Client: How does a binder grip a site where a small hydrophobic patch lies among charged loops? My target is a cupin domain-containing protein from Bacillales.

Target sequence: MTTDGNQIDYSSPSLNLSFDLRSSPYFIKDKQNFLLYQTAKQLPAMQGLSLVDVFLSRGHSVEPHWHPNANELLYMIQGEIVESVLNPFTLQVLSYRVGPLQSVYIPMGWWHWTIAVTDHTRLVVSFDNGQFETTYGSDILRKTPPEVIQIVYGIKAAQWAEVIKPIDQTVVIGPPRGTMTNRNQRSP

Starting 88-residue minibinder: MTVEDYLKMTRHEAIRQLMDEVKFSEETDGLSEKEGDRALAAMYALMILLAIKEYKENGEKMTKQEKKNLKYDYKDNVKQLKSTLKRL

Consultant: It has to cover the nonpolar surface without stranding nearby charges away from water or a partner. Every structure and binding outcome here is computed rather than measured.

Client: Binder Asp20, in helix 2, forms a salt bridge with target Arg22. Could p.Asp20Pro give a tighter hold?

Consultant: No, the predicted hold is far looser, with no reliable pose. Proline removes the charge and probably distorts the helix.

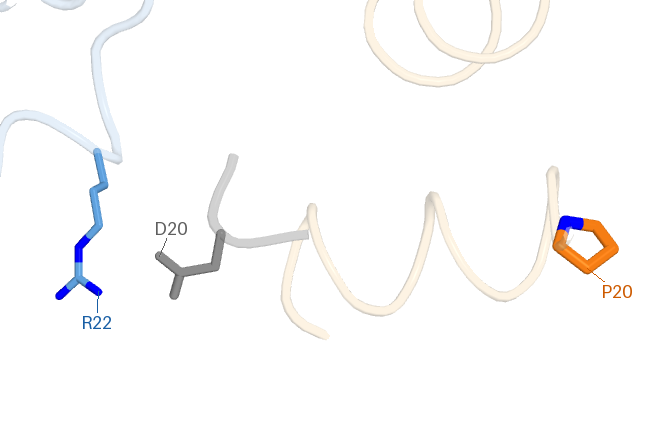
Binder p.Asp20Pro overlaid on the earlier pose near target Arg22, with the old side chain gray, the new one orange and target residues blue. Each close-up shows one of several predicted models, with close polar atoms joined by dashes; the text follows the consensus of the predictions, so the two can differ.

Client: Binder Ile15, also in helix 2, rests against target Ser23 and Pro25. What is the net effect of p.Ile15Lys?

Consultant: A large predicted loss, and the binder's placement becomes uncertain. A charge is likely unwelcome beside the target's nonpolar proline ring.

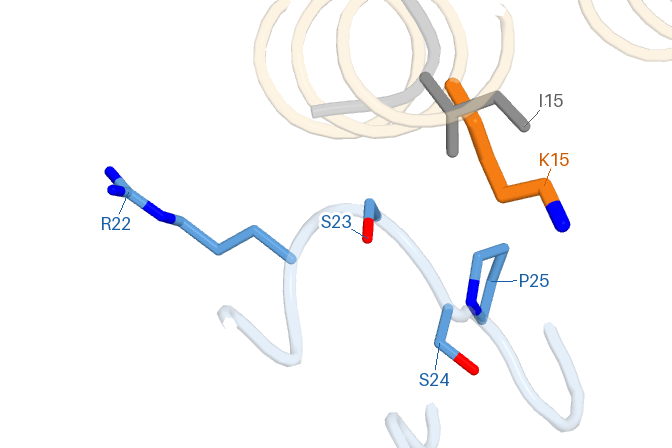
Binder p.Ile15Lys overlaid on the earlier pose near target Ser23 and Pro25.

Client: Binder Lys23 in helix 2 meets target Phe34. Binder Glu33 in helix 3 grazes target Arg177, and binder Arg87 in helix 4 lies against it. Does binding rise after p.Lys23Arg, p.Glu33Lys and p.Arg87Ala?

Consultant: No, predicted binding falls. Without a dependable pose, the contacts cannot say which mutation is responsible.

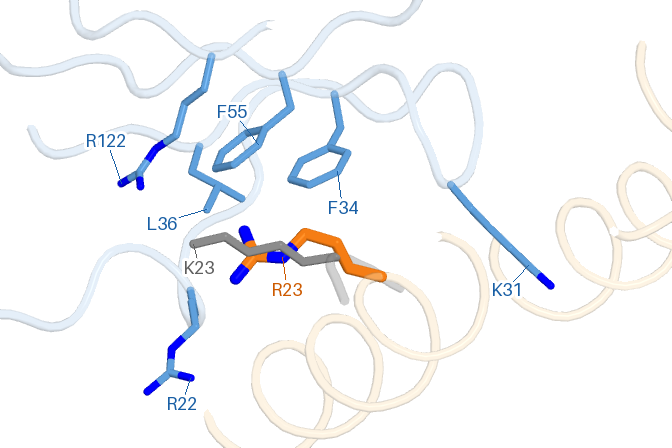
Binder p.Lys23Arg near target Lys31 and Phe34.

Client: Returning to binder Ile15, against target Ser23 and Pro25, is the p.Ile15Thr candidate going to bind worse?

Consultant: Yes, far worse in the prediction, with no settled pose. Threonine keeps the branching but is smaller and polar, so branching alone seems insufficient.

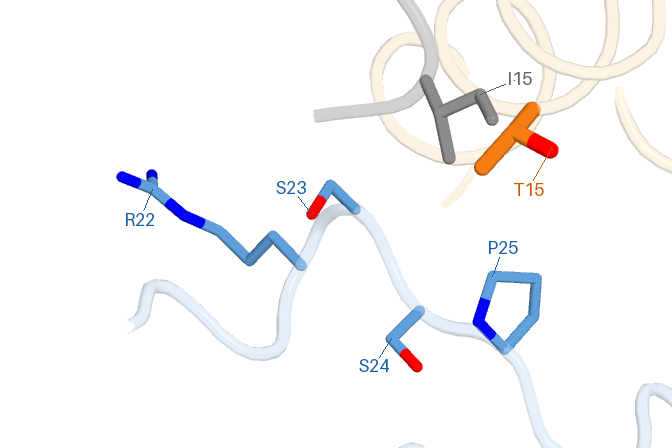
Binder p.Ile15Thr near target Ser23 and Pro25.

Client: Tell me if p.Ile15Ser, at that same contact, compromises binding.

Consultant: Yes, modelled binding is severely compromised, again without a trustworthy pose. A hydroxyl probably pays for shedding water here and gets little back.

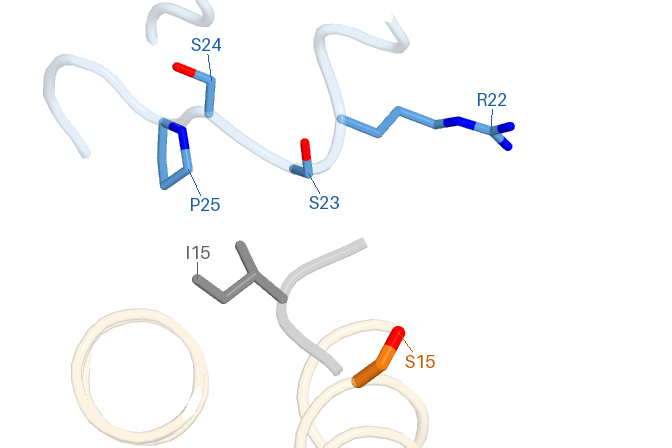
Binder p.Ile15Ser overlaid on the earlier pose near target Ser23 and Pro25.

Client: Binder loop residue Glu26 skims target His120, binder Gly36 in helix 3 has no steady partner, and binder Tyr72 in helix 4 brushes target Lys41. What happens with p.Glu26Ser, p.Gly36Phe and p.Tyr72Glu?

Consultant: Predicted binding improves, making this the running best. Binder Ser26 makes a backbone hydrogen bond with target His120, binder Phe36 covers target Ile28, Asp30 and Lys31, and binder Glu72 only brushes target Lys41.

Elsewhere, binder Phe24 gains contact with target Ile28, and binder Leu31 a backbone hydrogen bond with target Lys31, while binder His12, Met43 and Ser83 lose contacts. The new ring plausibly buries more of the hydrophobic patch, but no mutation can be credited alone.

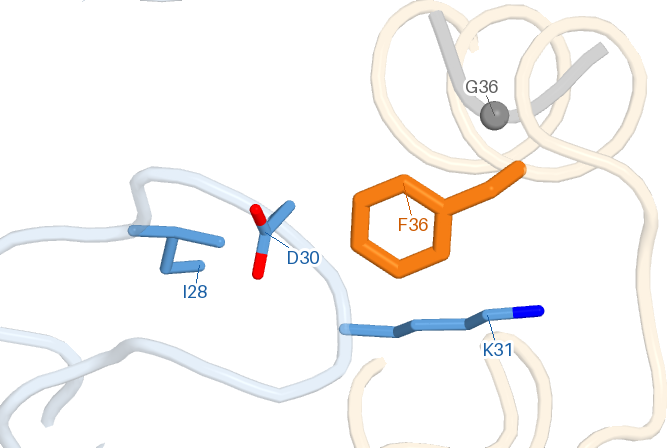
Binder p.Gly36Phe near target Ile28, Asp30 and Lys31.

Client: Binder Arg16 in helix 2 pairs with target Asp20 and touches target Arg22 and Ser23. Binder Ser26 bonds to target His120, and binder Arg87 meets target Arg177. Could p.Arg16Lys, p.Ser26Gly and p.Arg87Trp tighten the hold?

Consultant: No, a far looser hold is expected, with no clear pose. Shorter reach or a floppier loop might contribute, but the effects cannot be separated.

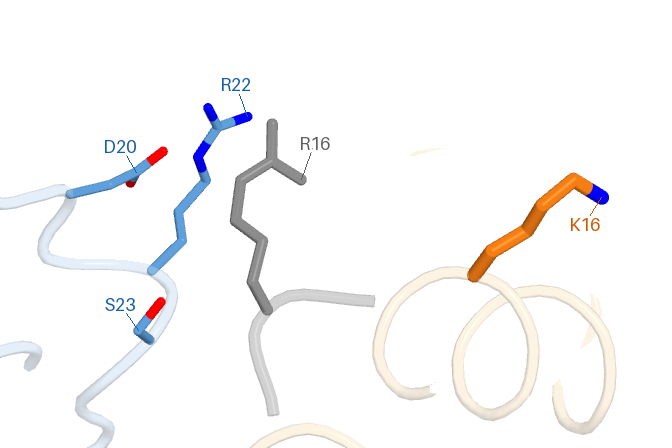
Binder p.Arg16Lys overlaid on the earlier pose near target Asp20, Arg22 and Ser23.

Client: Binder Ile15 now leans on just target Ser23. What is the net effect of p.Ile15Ala?

Consultant: A net loss in computed binding. Alanine keeps that contact, but binder Ser26 loses its bond to target His120. Together with the polar replacements, this suggests the position needs both bulk and nonpolar character.

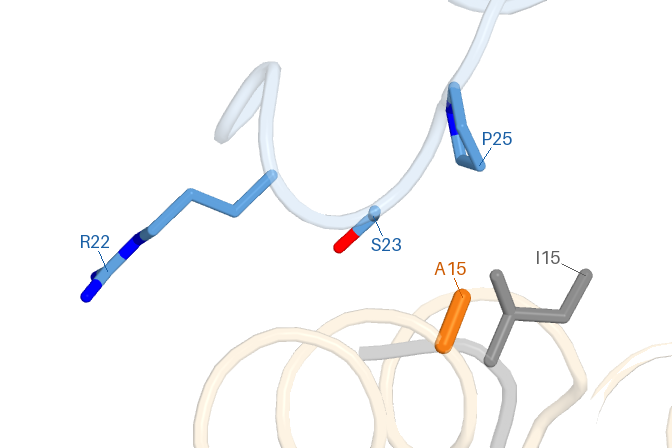
Binder p.Ile15Ala near target Ser23 and Pro25.

Client: Binder Arg87 sits against the like charge of target Arg177. Determine whether binding rises after p.Arg87Phe.

Consultant: No, it stays about flat in the prediction, so arginine remains. Phenylalanine touches the same residue, suggesting the repulsion costs little.

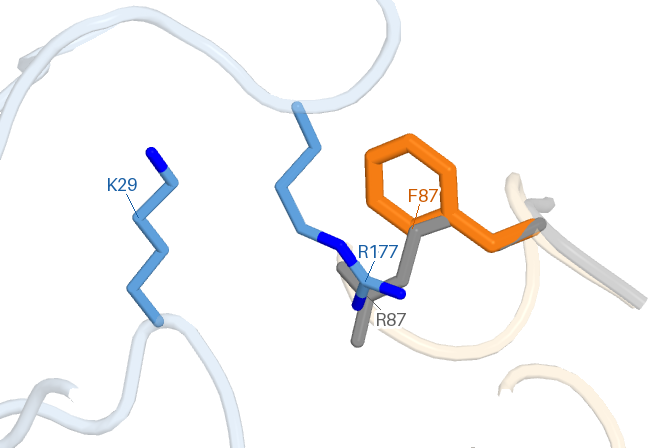
Binder p.Arg87Phe near target Lys29 and Arg177.

Client: Binder Arg16 has its salt bridge to target Asp20 but lies close to the target's positive Arg22. Will p.Arg16Met bind worse?

Consultant: Yes, it is predicted to. Methionine still touches target Asp20 and Ser23, while binder His12 changes how it bonds to that serine. Losing the bridge and the packing against target Arg22 may outweigh any relief from repulsion.

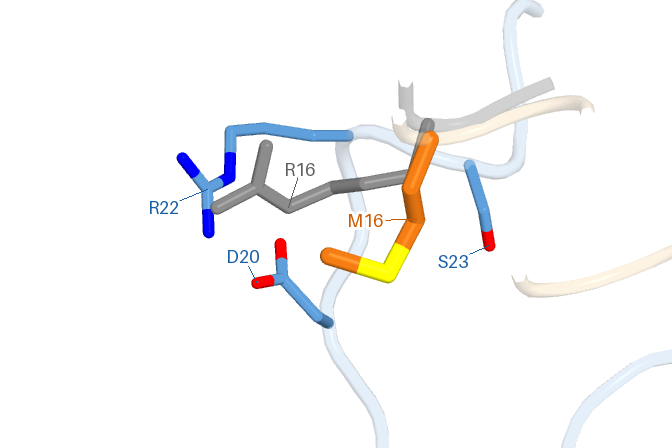
Binder p.Arg16Met near target Asp20, Arg22 and Ser23.

Client: Binder Phe24 in helix 2 nestles against target Ile28, Lys31 and Phe34. In helix 3, binder Tyr44 and Met47 graze target Ile28 and Pro25, respectively. Tell me if p.Phe24Lys, p.Tyr44Leu and p.Met47Val compromise binding.

Consultant: Yes, heavily in the model, leaving no credible pose. Putting charge on the hydrophobic patch is a plausible cause, though the other mutations could disturb the binder's own packing.

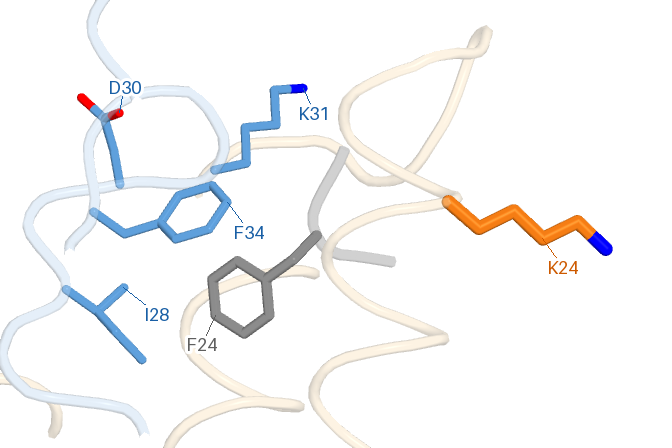
Binder p.Phe24Lys overlaid on the earlier pose near target Ile28, Lys31 and Phe34.

Client: Binder His12 in helix 2 has a backbone hydrogen bond with target Ser23. What happens if we go with p.His12Gln?

Consultant: Computed binding improves, and this becomes the running best. Glutamine keeps the bond and reaches target Phe19. Binder Ser83 regains a hydrogen bond to target Gln169 and binder Lys86 pairs with target Asp168, although binder Arg16 loses its salt bridge and binder Ser26 its hydrogen bond. The flexible amide may let the whole interface settle differently.

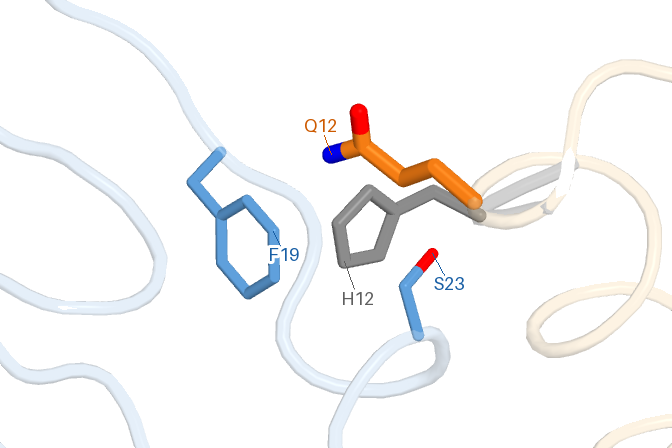
Binder p.His12Gln near target Phe19 and Ser23.

Client: Binder Lys23 lies on target Phe34. Could p.Lys23Ile give a tighter hold?

Consultant: Yes, a far tighter predicted hold, and this candidate is the new running best. Isoleucine contacts target Ile28 and Phe34 and makes a backbone hydrogen bond with target Lys31. Binder Ser25 and Thr28 also bond to that lysine, replacing binder Leu31, while binder Phe36 leaves target Ile28. A branched hydrocarbon probably suits these nonpolar strand residues better than a charged chain does.

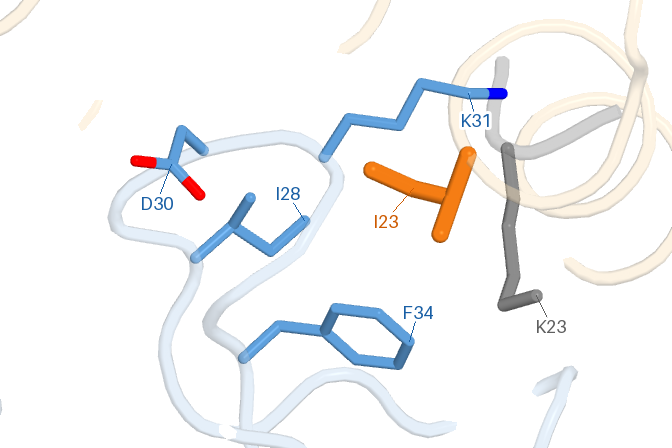
Binder p.Lys23Ile near target Ile28, Lys31 and Phe34.

Client: Binder Arg87 still adjoins target Arg177. What is the net effect of p.Arg87Val?

Consultant: Essentially none is predicted, so it is not kept. Valine maintains the contact, implying that length matters little here.

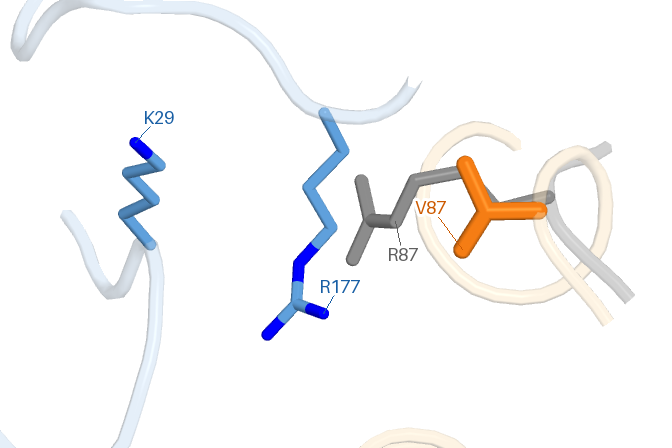
Binder p.Arg87Val near target Lys29 and Arg177.

Client: Binder Met19 in helix 2 fits among target Arg22, Pro25 and Ile28. Determine whether binding rises after p.Met19Tyr.

Consultant: No, modelled binding falls sharply. Tyrosine retains target Pro25 and Ile28 but loses target Arg22. Its rigid ring probably fits poorly where methionine can bend.

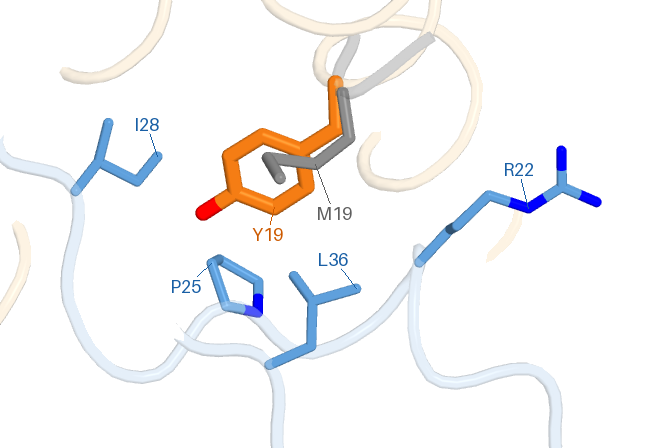
Binder p.Met19Tyr near target Arg22, Pro25 and Ile28.

Client: With binder Arg87 against target Arg177, is the p.Arg87Gln candidate going to bind worse?

Consultant: No, about equally by prediction, and the running best stands. Glutamine hardly reaches target Arg177, so this contact appears dispensable.

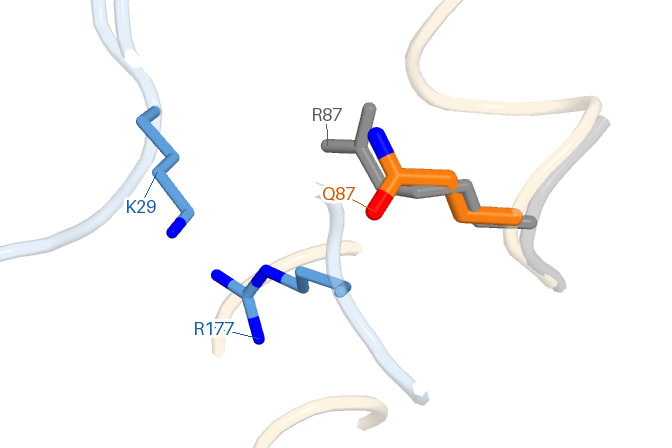
Binder p.Arg87Gln near target Lys29 and Arg177.

Client: Binder Val22 in helix 2 skims target Lys31, binder Phe24 now meets target Arg22 and Phe34, and binder Leu40 in helix 3 touches target Ile28. Tell me if p.Val22Gln, p.Phe24Trp and p.Leu40Trp compromise binding.

Consultant: Yes, predicted binding suffers greatly. Each position keeps its partners, and binder Trp24 adds target Phe55. However, binder Gln12 loses its bond to target Ser23, binder Arg16 leaves target Asp20, and binder Ile23 leaves target Ile28. The combined bulk may push helix 2 out of place.

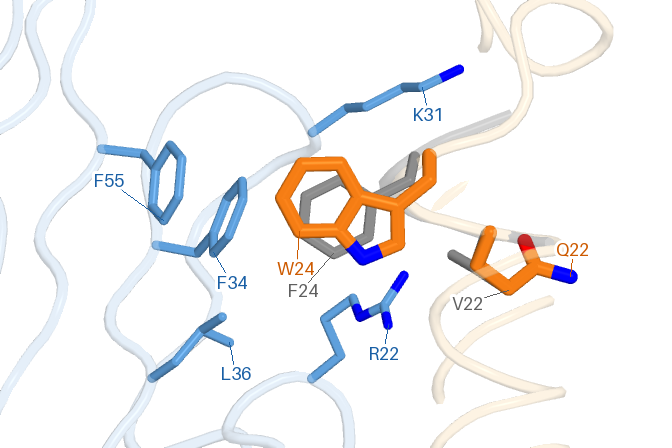
Binder p.Phe24Trp and p.Val22Gln near target Arg22, Lys31, Phe34 and Phe55.

Client: Which candidate is best overall?

Consultant: The one carrying p.His12Gln, p.Lys23Ile, p.Glu26Ser, p.Gly36Phe and p.Tyr72Glu. It is predicted to bind far better than the start, with a confidently modelled interface.

Its sequence: MTVEDYLKMTRQEAIRQLMDEVIFSSETDGLSEKEFDRALAAMYALMILLAIKEYKENGEKMTKQEKKNLKEDYKDNVKQLKSTLKRL

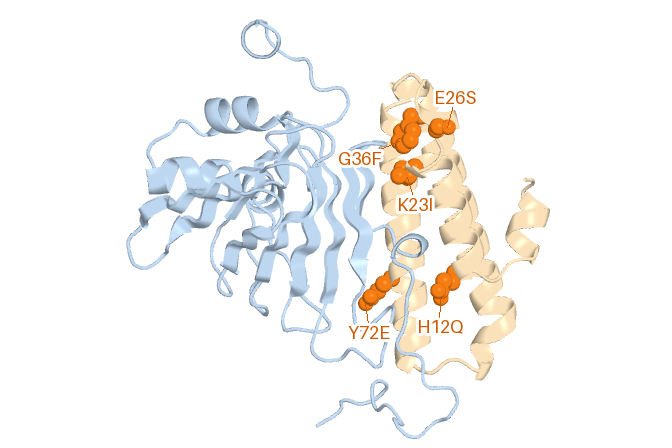
The final complex, with the target pale blue, the binder pale orange and side chains that differ from the start as orange spheres.

Client: So what does this target want from a binder?

Consultant: The predictions favor a closely fitted nonpolar center. Binder Met19, Ile23, Phe24 and Leu40 together cover target Pro25, Ile28 and Phe34, with isoleucine at 23 giving the clearest single gain. Beside them, binder Ile15 supplies nonpolar bulk, binder Gln12 offers a flexible polar side chain near target Phe19 and Ser23, and binder Phe36 lies over target Asp30 and Lys31.

Around that center, the favored design matches charges: binder Asp20 with target Arg22, binder Asp29 with target Lys31, binder Asp37 with target Arg177, binder Glu72 and Asp73 with target Lys41, and binder Lys86 with target Asp168. Most of these pairs are not tested individually.

On the binder, position 87 tolerates varied side chains, while 16 does better with arginine than methionine. The predictions argue against proline at 20, small or polar residues at 15 and tyrosine at 19. Less certainly, since those mutations come in groups, they also disfavor charge at 24 and crowding the center with tryptophans.